The target was hydrogenase maturation factor HypA from Actinomycetes.

Target sequence: MHELAIAESIVDAVCDKAVGRRVHRVTLRVGALTAVVPEAMRFCFDLAVEGTVADGAALEIVELPGAASCRSCGATVMLESPILLCSCGSADLAVTAGRELQIVSMEVG

Starting nanobody, numbered sequentially along the chain: QVQLVESGGGLVQAGDSLRLSCAASGLIFRLKNMGWFRQAPGREREFVASIKNEKTVIYGTDSVKGRFAISRDNAKNTMYLQMNSLKPEDTAVYYCAALYKDDSGGKETYWGQGTQVTVSS

This is the structural model for those sequences.
């Protein structure tokens, strides 16, 4: 997983939206299927904000569970790992949740 | 100021082990968070592992397979990355990074120059 590159992209987006204002907090929504390690993301975020208006900002991470719909039997499958297998034995799943990687909010001022 | 110097890289064969060192020198003994990154040719620099306050260890996805171990010797101001069962896909320049962060939110970041690890098949 490329947490540093992700953190740099997040900081770029945050700084663009801040329009010169100081950023004090950034809230991310991170799905379980992204394989993002929250503590690694926090370390990389602190490295990425250096010298920007987001320097010193707090990073809040909201973790979301993974879910899929089985195309074979129609069951909803809850996913805690990237293994996509239904209890019916099918691997034909449509992921419905867990791939989120998005900025939900930021506090400026 | 703080300087970080990586060492221990080299050319090895698949299955070999290497131990990388990141020696910190200079004024500050307050480097609480340190980590390893790597960059293969044509790819973005990626997180490998970090260690916080000499005991909290975090690994990236590849190191979750139990091949890499990060450690820190605060008496020597040195961080280590033990790399076992090396694979050609581990070939990269390995960088150490350190984050100094005070209680008031001030911080400084430091990067080493990198050490090349090449794993032949």
């Amino acid at each position: 997983m490329h947490e540093l590159a992700i953190a740099e992209s997040i900081v770029d987006a945050v700084c663009d939206k801040a329009v010169g204002r100081r950023v004090h907090r950034v809230t991310l929504r991170v799905g379980a299927l992204t394989a993002v390690v929250p503590e690694a993301m926090r370390f990389c975020f602190d490295l990425a904000v250096e010298g920007t208006v987001a320097d010193g900002a707090a990073l809040e991470i909201v973790e979301l569970p993974g879910a899929a719909s089985c195309r074979s039997c129609g069951a909803t499958v809850m996913l805690e790992s990237p293994i996509l297998l239904c209890s019916c034995g099918s691997a034909d799943l449509a992921v419905t949740a867990g791939r989120e990687l998005q900025i939900v909010s930021m506090e400026v001022g | 100021q703080v300087q970080l110097v990586e060492s221990g890289g080299g050319l090895v064969q698949a299955g070999d082990s290497l131990r990388l060192s990141c020696a910190a020198s200079g004024l500050i003994f307050r480097l609480k968070n340190m980590g390893w990154f790597r960059q293969a040719p044509g790819r973005e620099r990626e997180f490998v592992a970090s260690i916080k306050n000499e005991k909290t260890v975090i690994y990236g996805t590849d190191s979750v397979k139990g091949r890499f171990a990060i450690s820190r010797d605060n008496a020597k101001n040195t961080m280590y990355l033990q790399m076992n069962s090396l694979k050609p896909e581990d070939t990269a320049v390995y960088y150490c990074a350190a984050l100094y962060k005070d209680d008031s939110g001030g911080k400084e970041t430091y990067w080493g120059q990198g050490t090349q690890v090449t794993v032949s098949s």

All structures and effects on binding were computed, and none was tested by experiment.

The first trial, I58T in CDR2, was expected to help binding. The binder's Ile58 had rested against target Glu39, whereas Thr58 touched both Glu39 and Ala40. Threonine keeps isoleucine's β-branch but is smaller and more polar, which may have suited the acidic neighbor. This design became the template, the best so far and the basis for further edits.

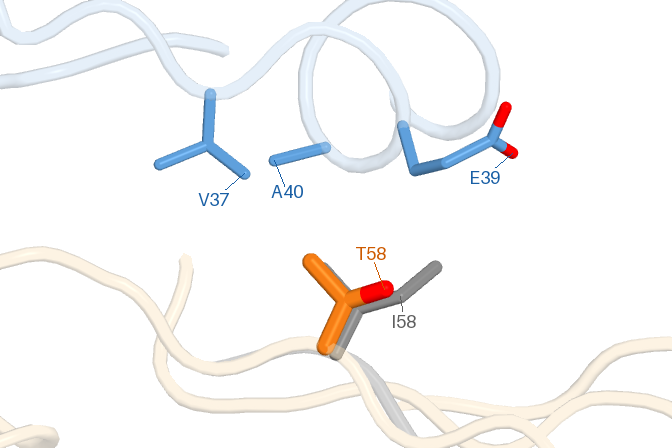
I58T beside target Val37, Glu39 and Ala40, with the old side chain gray, the new one orange and target residues blue. In every panel, a dashed line is a polar contact in that particular model; some don't hold up in repeat predictions, and the text doesn't count them.

G106L, in CDR3, was also expected to help and was carried forward. Neither glycine nor leucine held a steady target contact, but the surroundings changed. Binder Lys101 gained a salt bridge to target Asp46, and binder Lys107 one to target Glu50, while some packing on target Asp46 and Leu47 was lost. Replacing a flexible glycine may have favored a different loop shape.

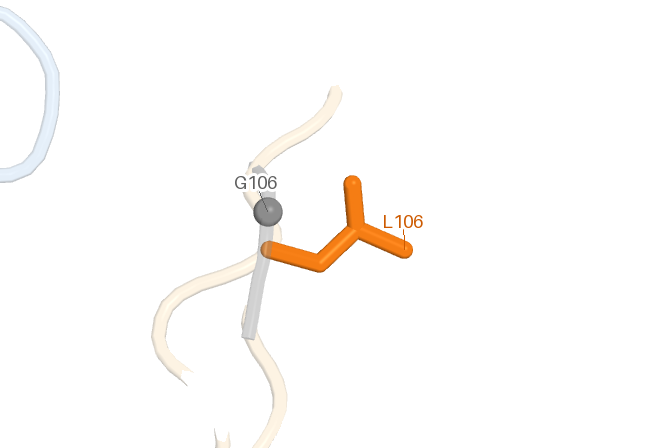
G106L, with no target residue near enough to draw.

Next came K107S in CDR3, an edit expected to help. Lys107 had formed salt bridges with target Glu50 and Asp55. Serine gave these up but kept the hydrogen bond to the backbone of target Asp46, lay against Glu50 and bonded to Asp55 through its own backbone. Close hydrogen bonding apparently served this acidic patch better than charge pairing by a long side chain. Ser107 joined the template.

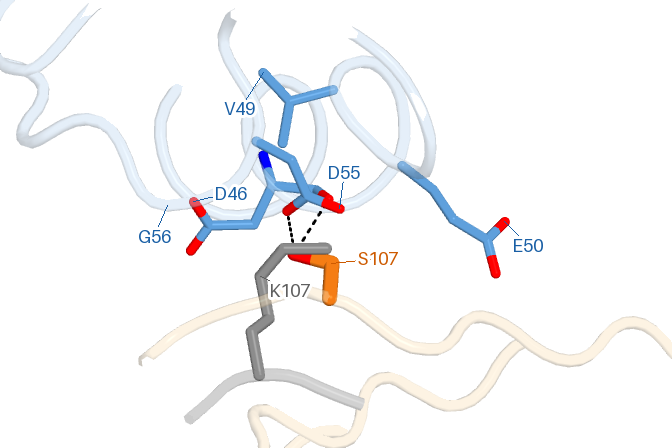
K107S among target Asp46, Val49, Glu50, Asp55 and Gly56.

The CDR3 edit T109G was expected to hurt and was dropped. Thr109 had packed against target Leu47 and Glu50 and hydrogen-bonded to the latter. With glycine, the binder took a different pose, in which residue 109 made a backbone-to-backbone hydrogen bond with target Met1. Threonine's methyl and hydroxyl groups probably helped locate the loop where a nonpolar surface met an acidic one.

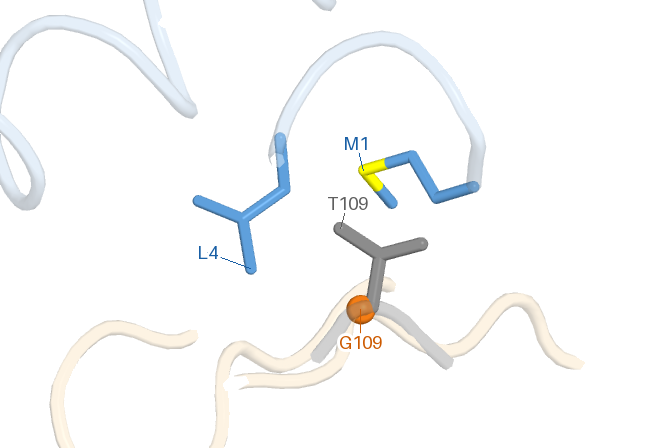
T109G near target Met1 and Leu4, with the old binder laid onto the new pose.

With L106Y in CDR3, the expected effect was to hurt binding, so leucine stayed. In the template, Leu106 had by now come to touch target Asp55. Tyrosine kept that contact and reached target Arg22, but the binder's framework lost contacts with target Met1 and Ala35. The ring may have gained its extra reach by shifting the fit elsewhere.

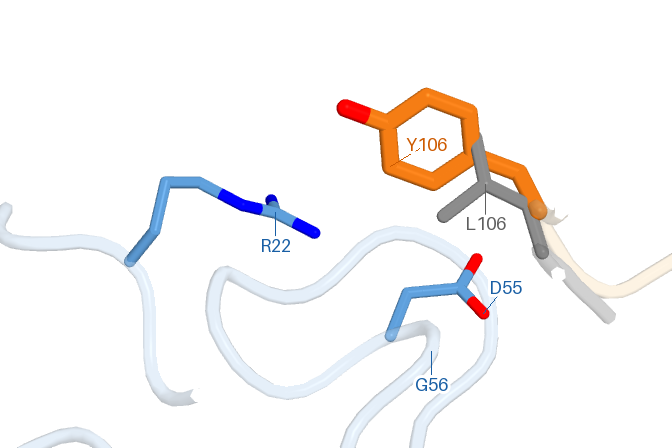
L106Y with target Arg22, Asp55 and Gly56.

L99M, another CDR3 edit, was expected to hurt and was set aside. Leu99 had fitted against target Phe43, Asp46 and Leu47, and methionine no longer met Phe43. Target Asp46 also lost its salt bridge to binder Lys101 and its backbone hydrogen bond to binder Ser107. Branched leucine plausibly seated the loop on this helix better than flexible methionine did.

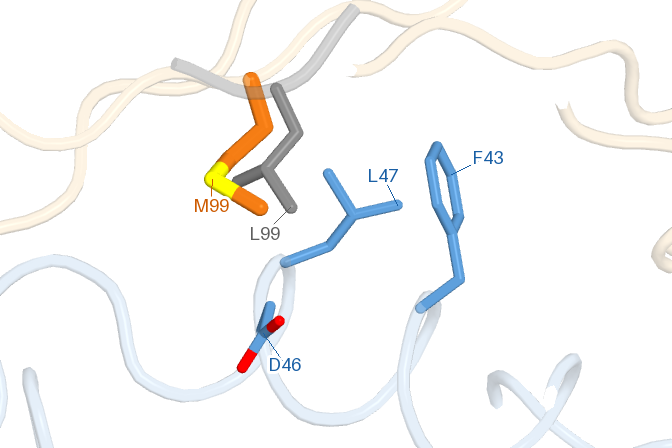
L99M next to target Phe43, Asp46 and Leu47.

Back in CDR2, T58S was expected to hurt greatly, and the template was unchanged. Thr58 had touched target Glu39 and Ala40, but the serine variant could not be placed reliably, so its contacts were unknown. Serine keeps the hydroxyl and lacks the methyl group, which suggested that the β-branch shared by threonine and isoleucine mattered.

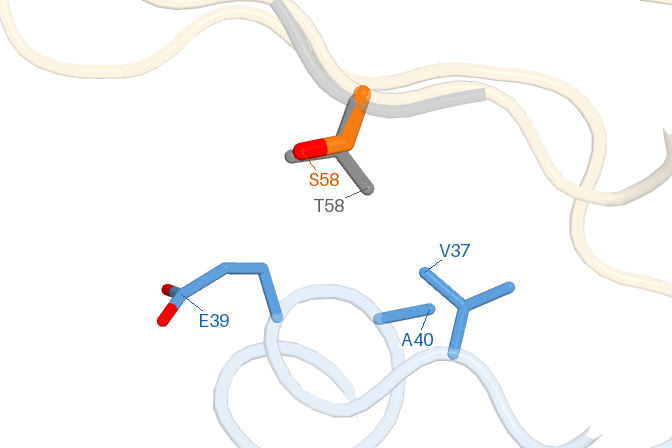
T58S laid onto the earlier design's pose, beside target Val37, Glu39 and Ala40.

The trial of S107T produced an edit expected to hurt severely, and it was discarded. No dependable pose emerged to compare with serine's contacts at target Asp46, Glu50 and Asp55. Although threonine retains a hydroxyl, its extra methyl sits near the backbone and may have crowded the hydrogen bonds there.

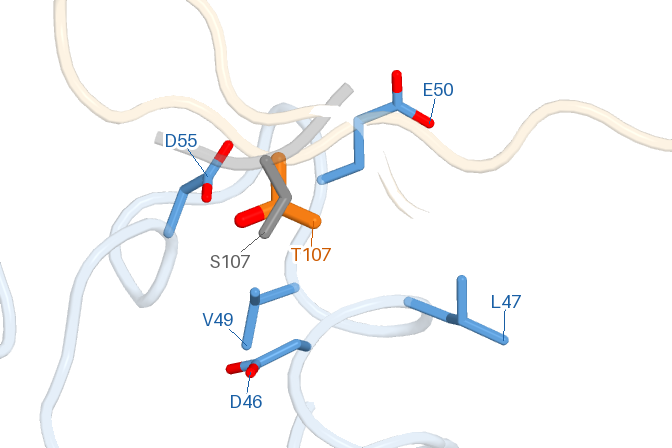
S107T laid onto the earlier design's pose, with target Asp46, Leu47, Val49, Glu50 and Asp55.

At the same position, S107F was expected to hurt greatly and was not kept. The binding pose was again uncertain. A phenyl ring cannot replace serine's hydroxyl as a hydrogen-bond donor, and it would bring rigid, nonpolar bulk to the target's acidic patch. Length alone seemed an unlikely explanation, since flexible lysine had been accommodated.

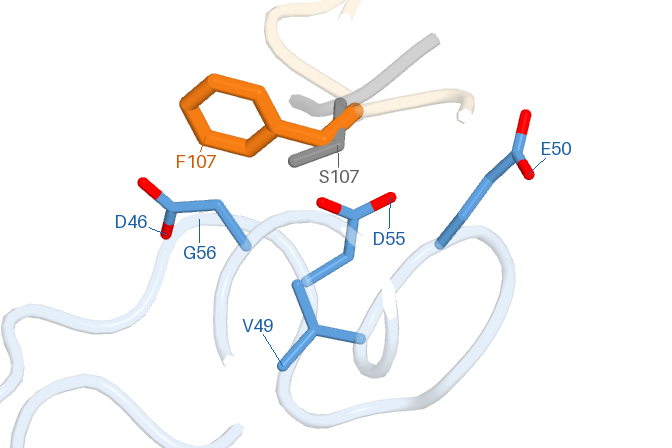
S107F laid onto the earlier design's pose, with target Asp46, Val49, Glu50, Asp55 and Gly56.

T58R was expected to hurt by a wide margin, leaving threonine in place. Arginine could in principle pair with target Glu39, but modeling gave no trustworthy arrangement of the complex. Together with the serine result, this suggested that the site by target Glu39 and Ala40 favored a compact, branched shape over a complementary charge.

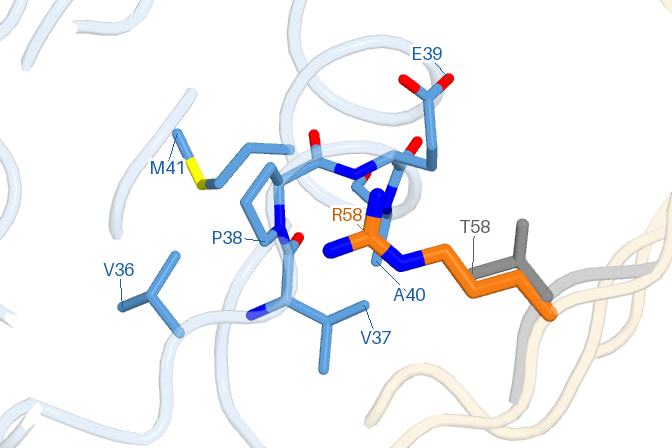
T58R laid onto the earlier design's pose, along target Val36 through Met41.

For S107P, the expectation was that it would hurt badly, and serine was retained. The variant had no reliable pose. Proline lacks both a hydroxyl and a backbone NH, and it restricts the loop's shape, so it probably could not reproduce serine's hydrogen bonds to target Asp46 and Asp55.

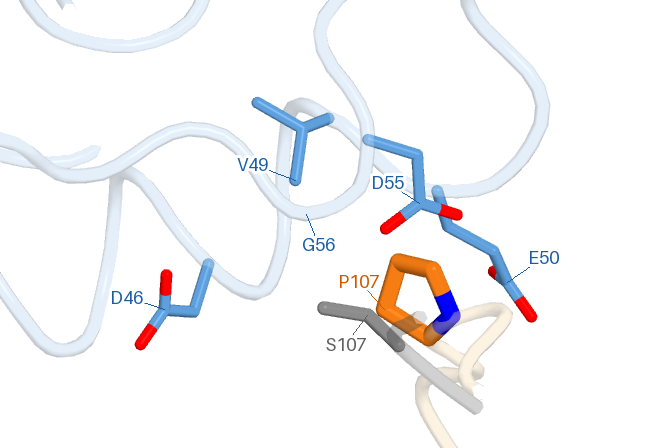
S107P laid onto the earlier design's pose, with target Asp46, Val49, Glu50, Asp55 and Gly56.

A98R, near the start of CDR3, was expected to hurt greatly and went no further. Ala98 had only grazed target Leu47, and the arginine variant could not be positioned with confidence. Direct contacts did not explain so large an effect, though a long, charged side chain might have disturbed the base of the loop.

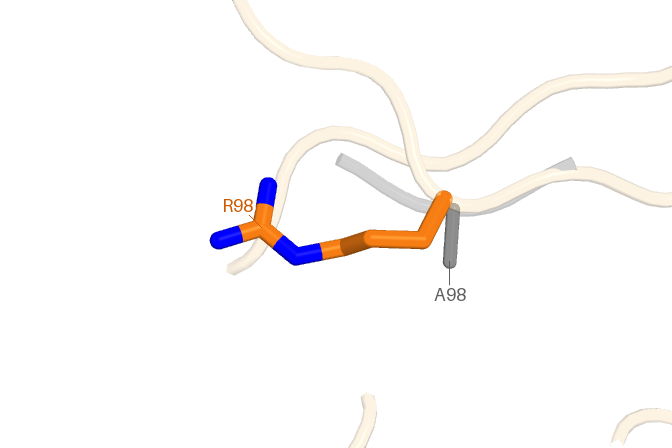
A98R laid onto the earlier design's pose, with no target residue near enough to draw.

In CDR1, N33E was expected to help and entered the template. Asn33 had only brushed target Phe43, whereas Glu33 packed against it. Contacts between binder Phe47 and target Cys44, and between binder Thr61 and target Ala35, were lost. No new salt bridge appeared, so the benefit may have come from glutamate's extra methylene reaching the aromatic ring.

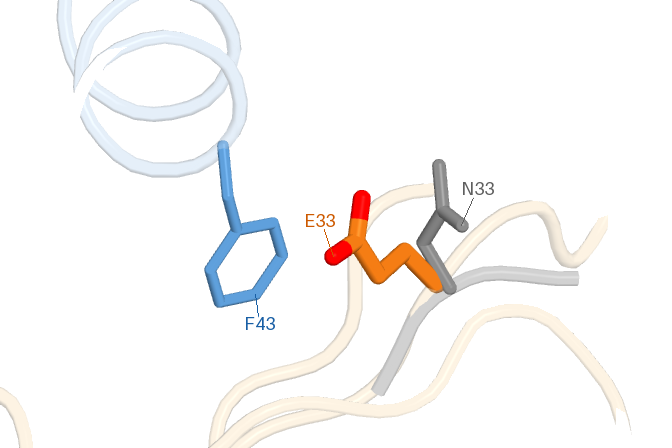
N33E beside target Phe43.

L99T followed and was expected to hurt, so the template kept leucine. Threonine still touched target Phe43 and Leu47 but no longer reached Asp46. Binder Ser107 also lost its hydrogen bond to that residue's backbone and its packing on target Glu50. As with methionine, incomplete coverage of the helix seemed to loosen the polar contacts farther along CDR3.

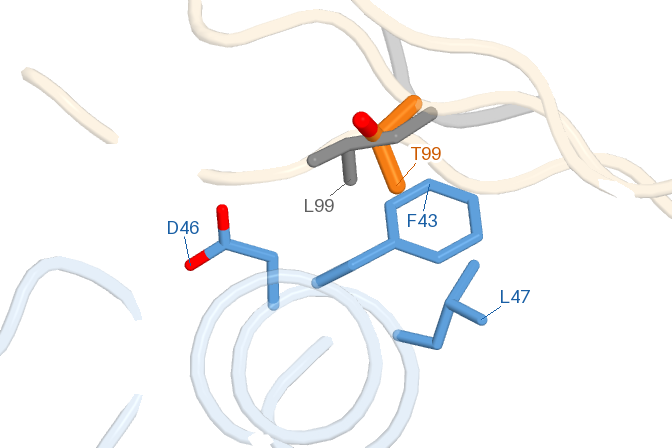
L99T next to target Phe43, Asp46 and Leu47.

S107P was tried again, now on the template carrying Glu33, and was expected to hurt greatly. This time a pose could be examined. Proline touched only target Gly56, having lost serine's hydrogen bonds to target Asp46 and Asp55 and its packing on Glu50. The salt bridge from binder Lys101 to target Asp46 vanished too, supporting the inference that serine anchored this stretch of the loop. The edit was rejected.

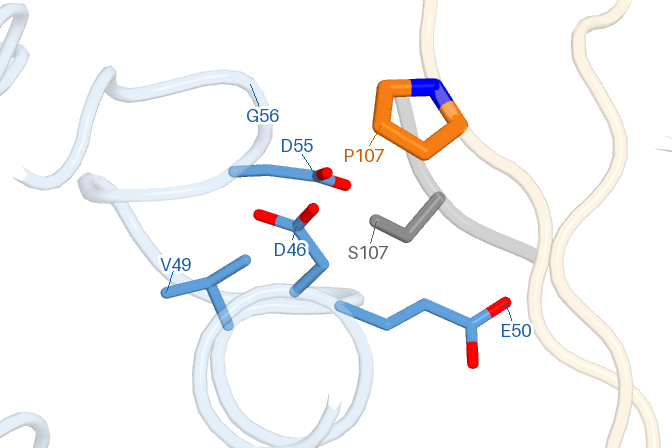
S107P among target Asp46, Val49, Glu50, Asp55 and Gly56.

Y100R in CDR3 was expected to make little difference and was not adopted. Neither side chain engaged the target steadily. Binder Thr109 traded a hydrogen bond to target Glu50 for one to the backbone of target Leu47, perhaps a roughly even exchange.

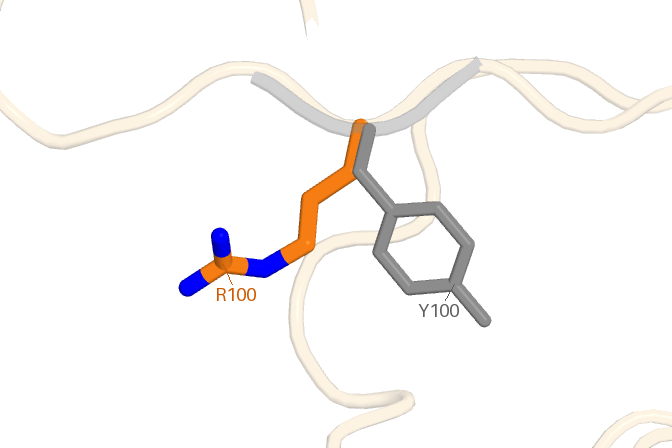
Y100R, with no target residue near enough to draw.

The best design overall carried I58T, G106L, K107S and N33E. Together these edits were expected to help greatly relative to the starting nanobody, and the interface was modeled with confidence.

Final sequence: QVQLVESGGGLVQAGDSLRLSCAASGLIFRLKEMGWFRQAPGREREFVASIKNEKTVTYGTDSVKGRFAISRDNAKNTMYLQMNSLKPEDTAVYYCAALYKDDSGLSETYWGQGTQVTVSS

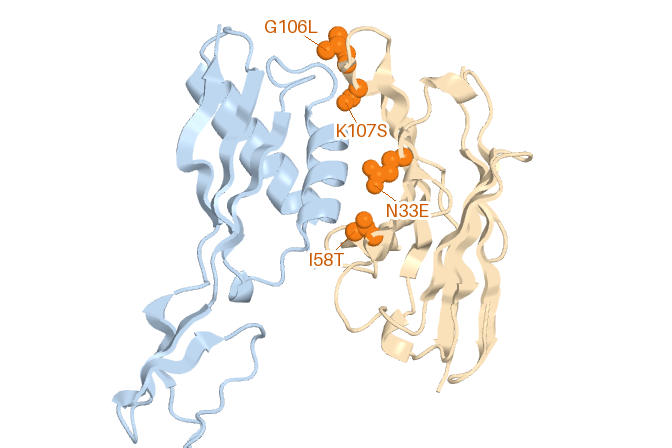
The whole final complex, with the target pale blue, the binder pale orange and the side chains that differ from the start as orange spheres.

The predictions favored a binder that covered HypA's nonpolar helical surface, formed by Leu4, Ala40, Phe43, Cys44 and Leu47. The binder's framework aromatics Phe37, Phe47 and Trp111 supplied much of that cover, although they were never varied. Binder position 99 did best with leucine, which spanned target Phe43, Asp46 and Leu47. Position 33 favored glutamate reaching target Phe43, and position 58 favored compact, β-branched threonine beside target Glu39 and Ala40.

At the target's acidic Asp46, Glu50 and Asp55, the predictions favored closely fitted polar contacts from CDR3: hydrogen bonds from Ser107 and Thr109 and a salt bridge from Lys101, with Leu106 perhaps shaping the loop. They argued most strongly against threonine, phenylalanine or proline at binder position 107, serine or arginine at 58, and arginine at 98. They also disfavored methionine or threonine at 99, tyrosine at 106 and glycine at 109. Despite the acidity of the site, none of the added arginines was expected to help.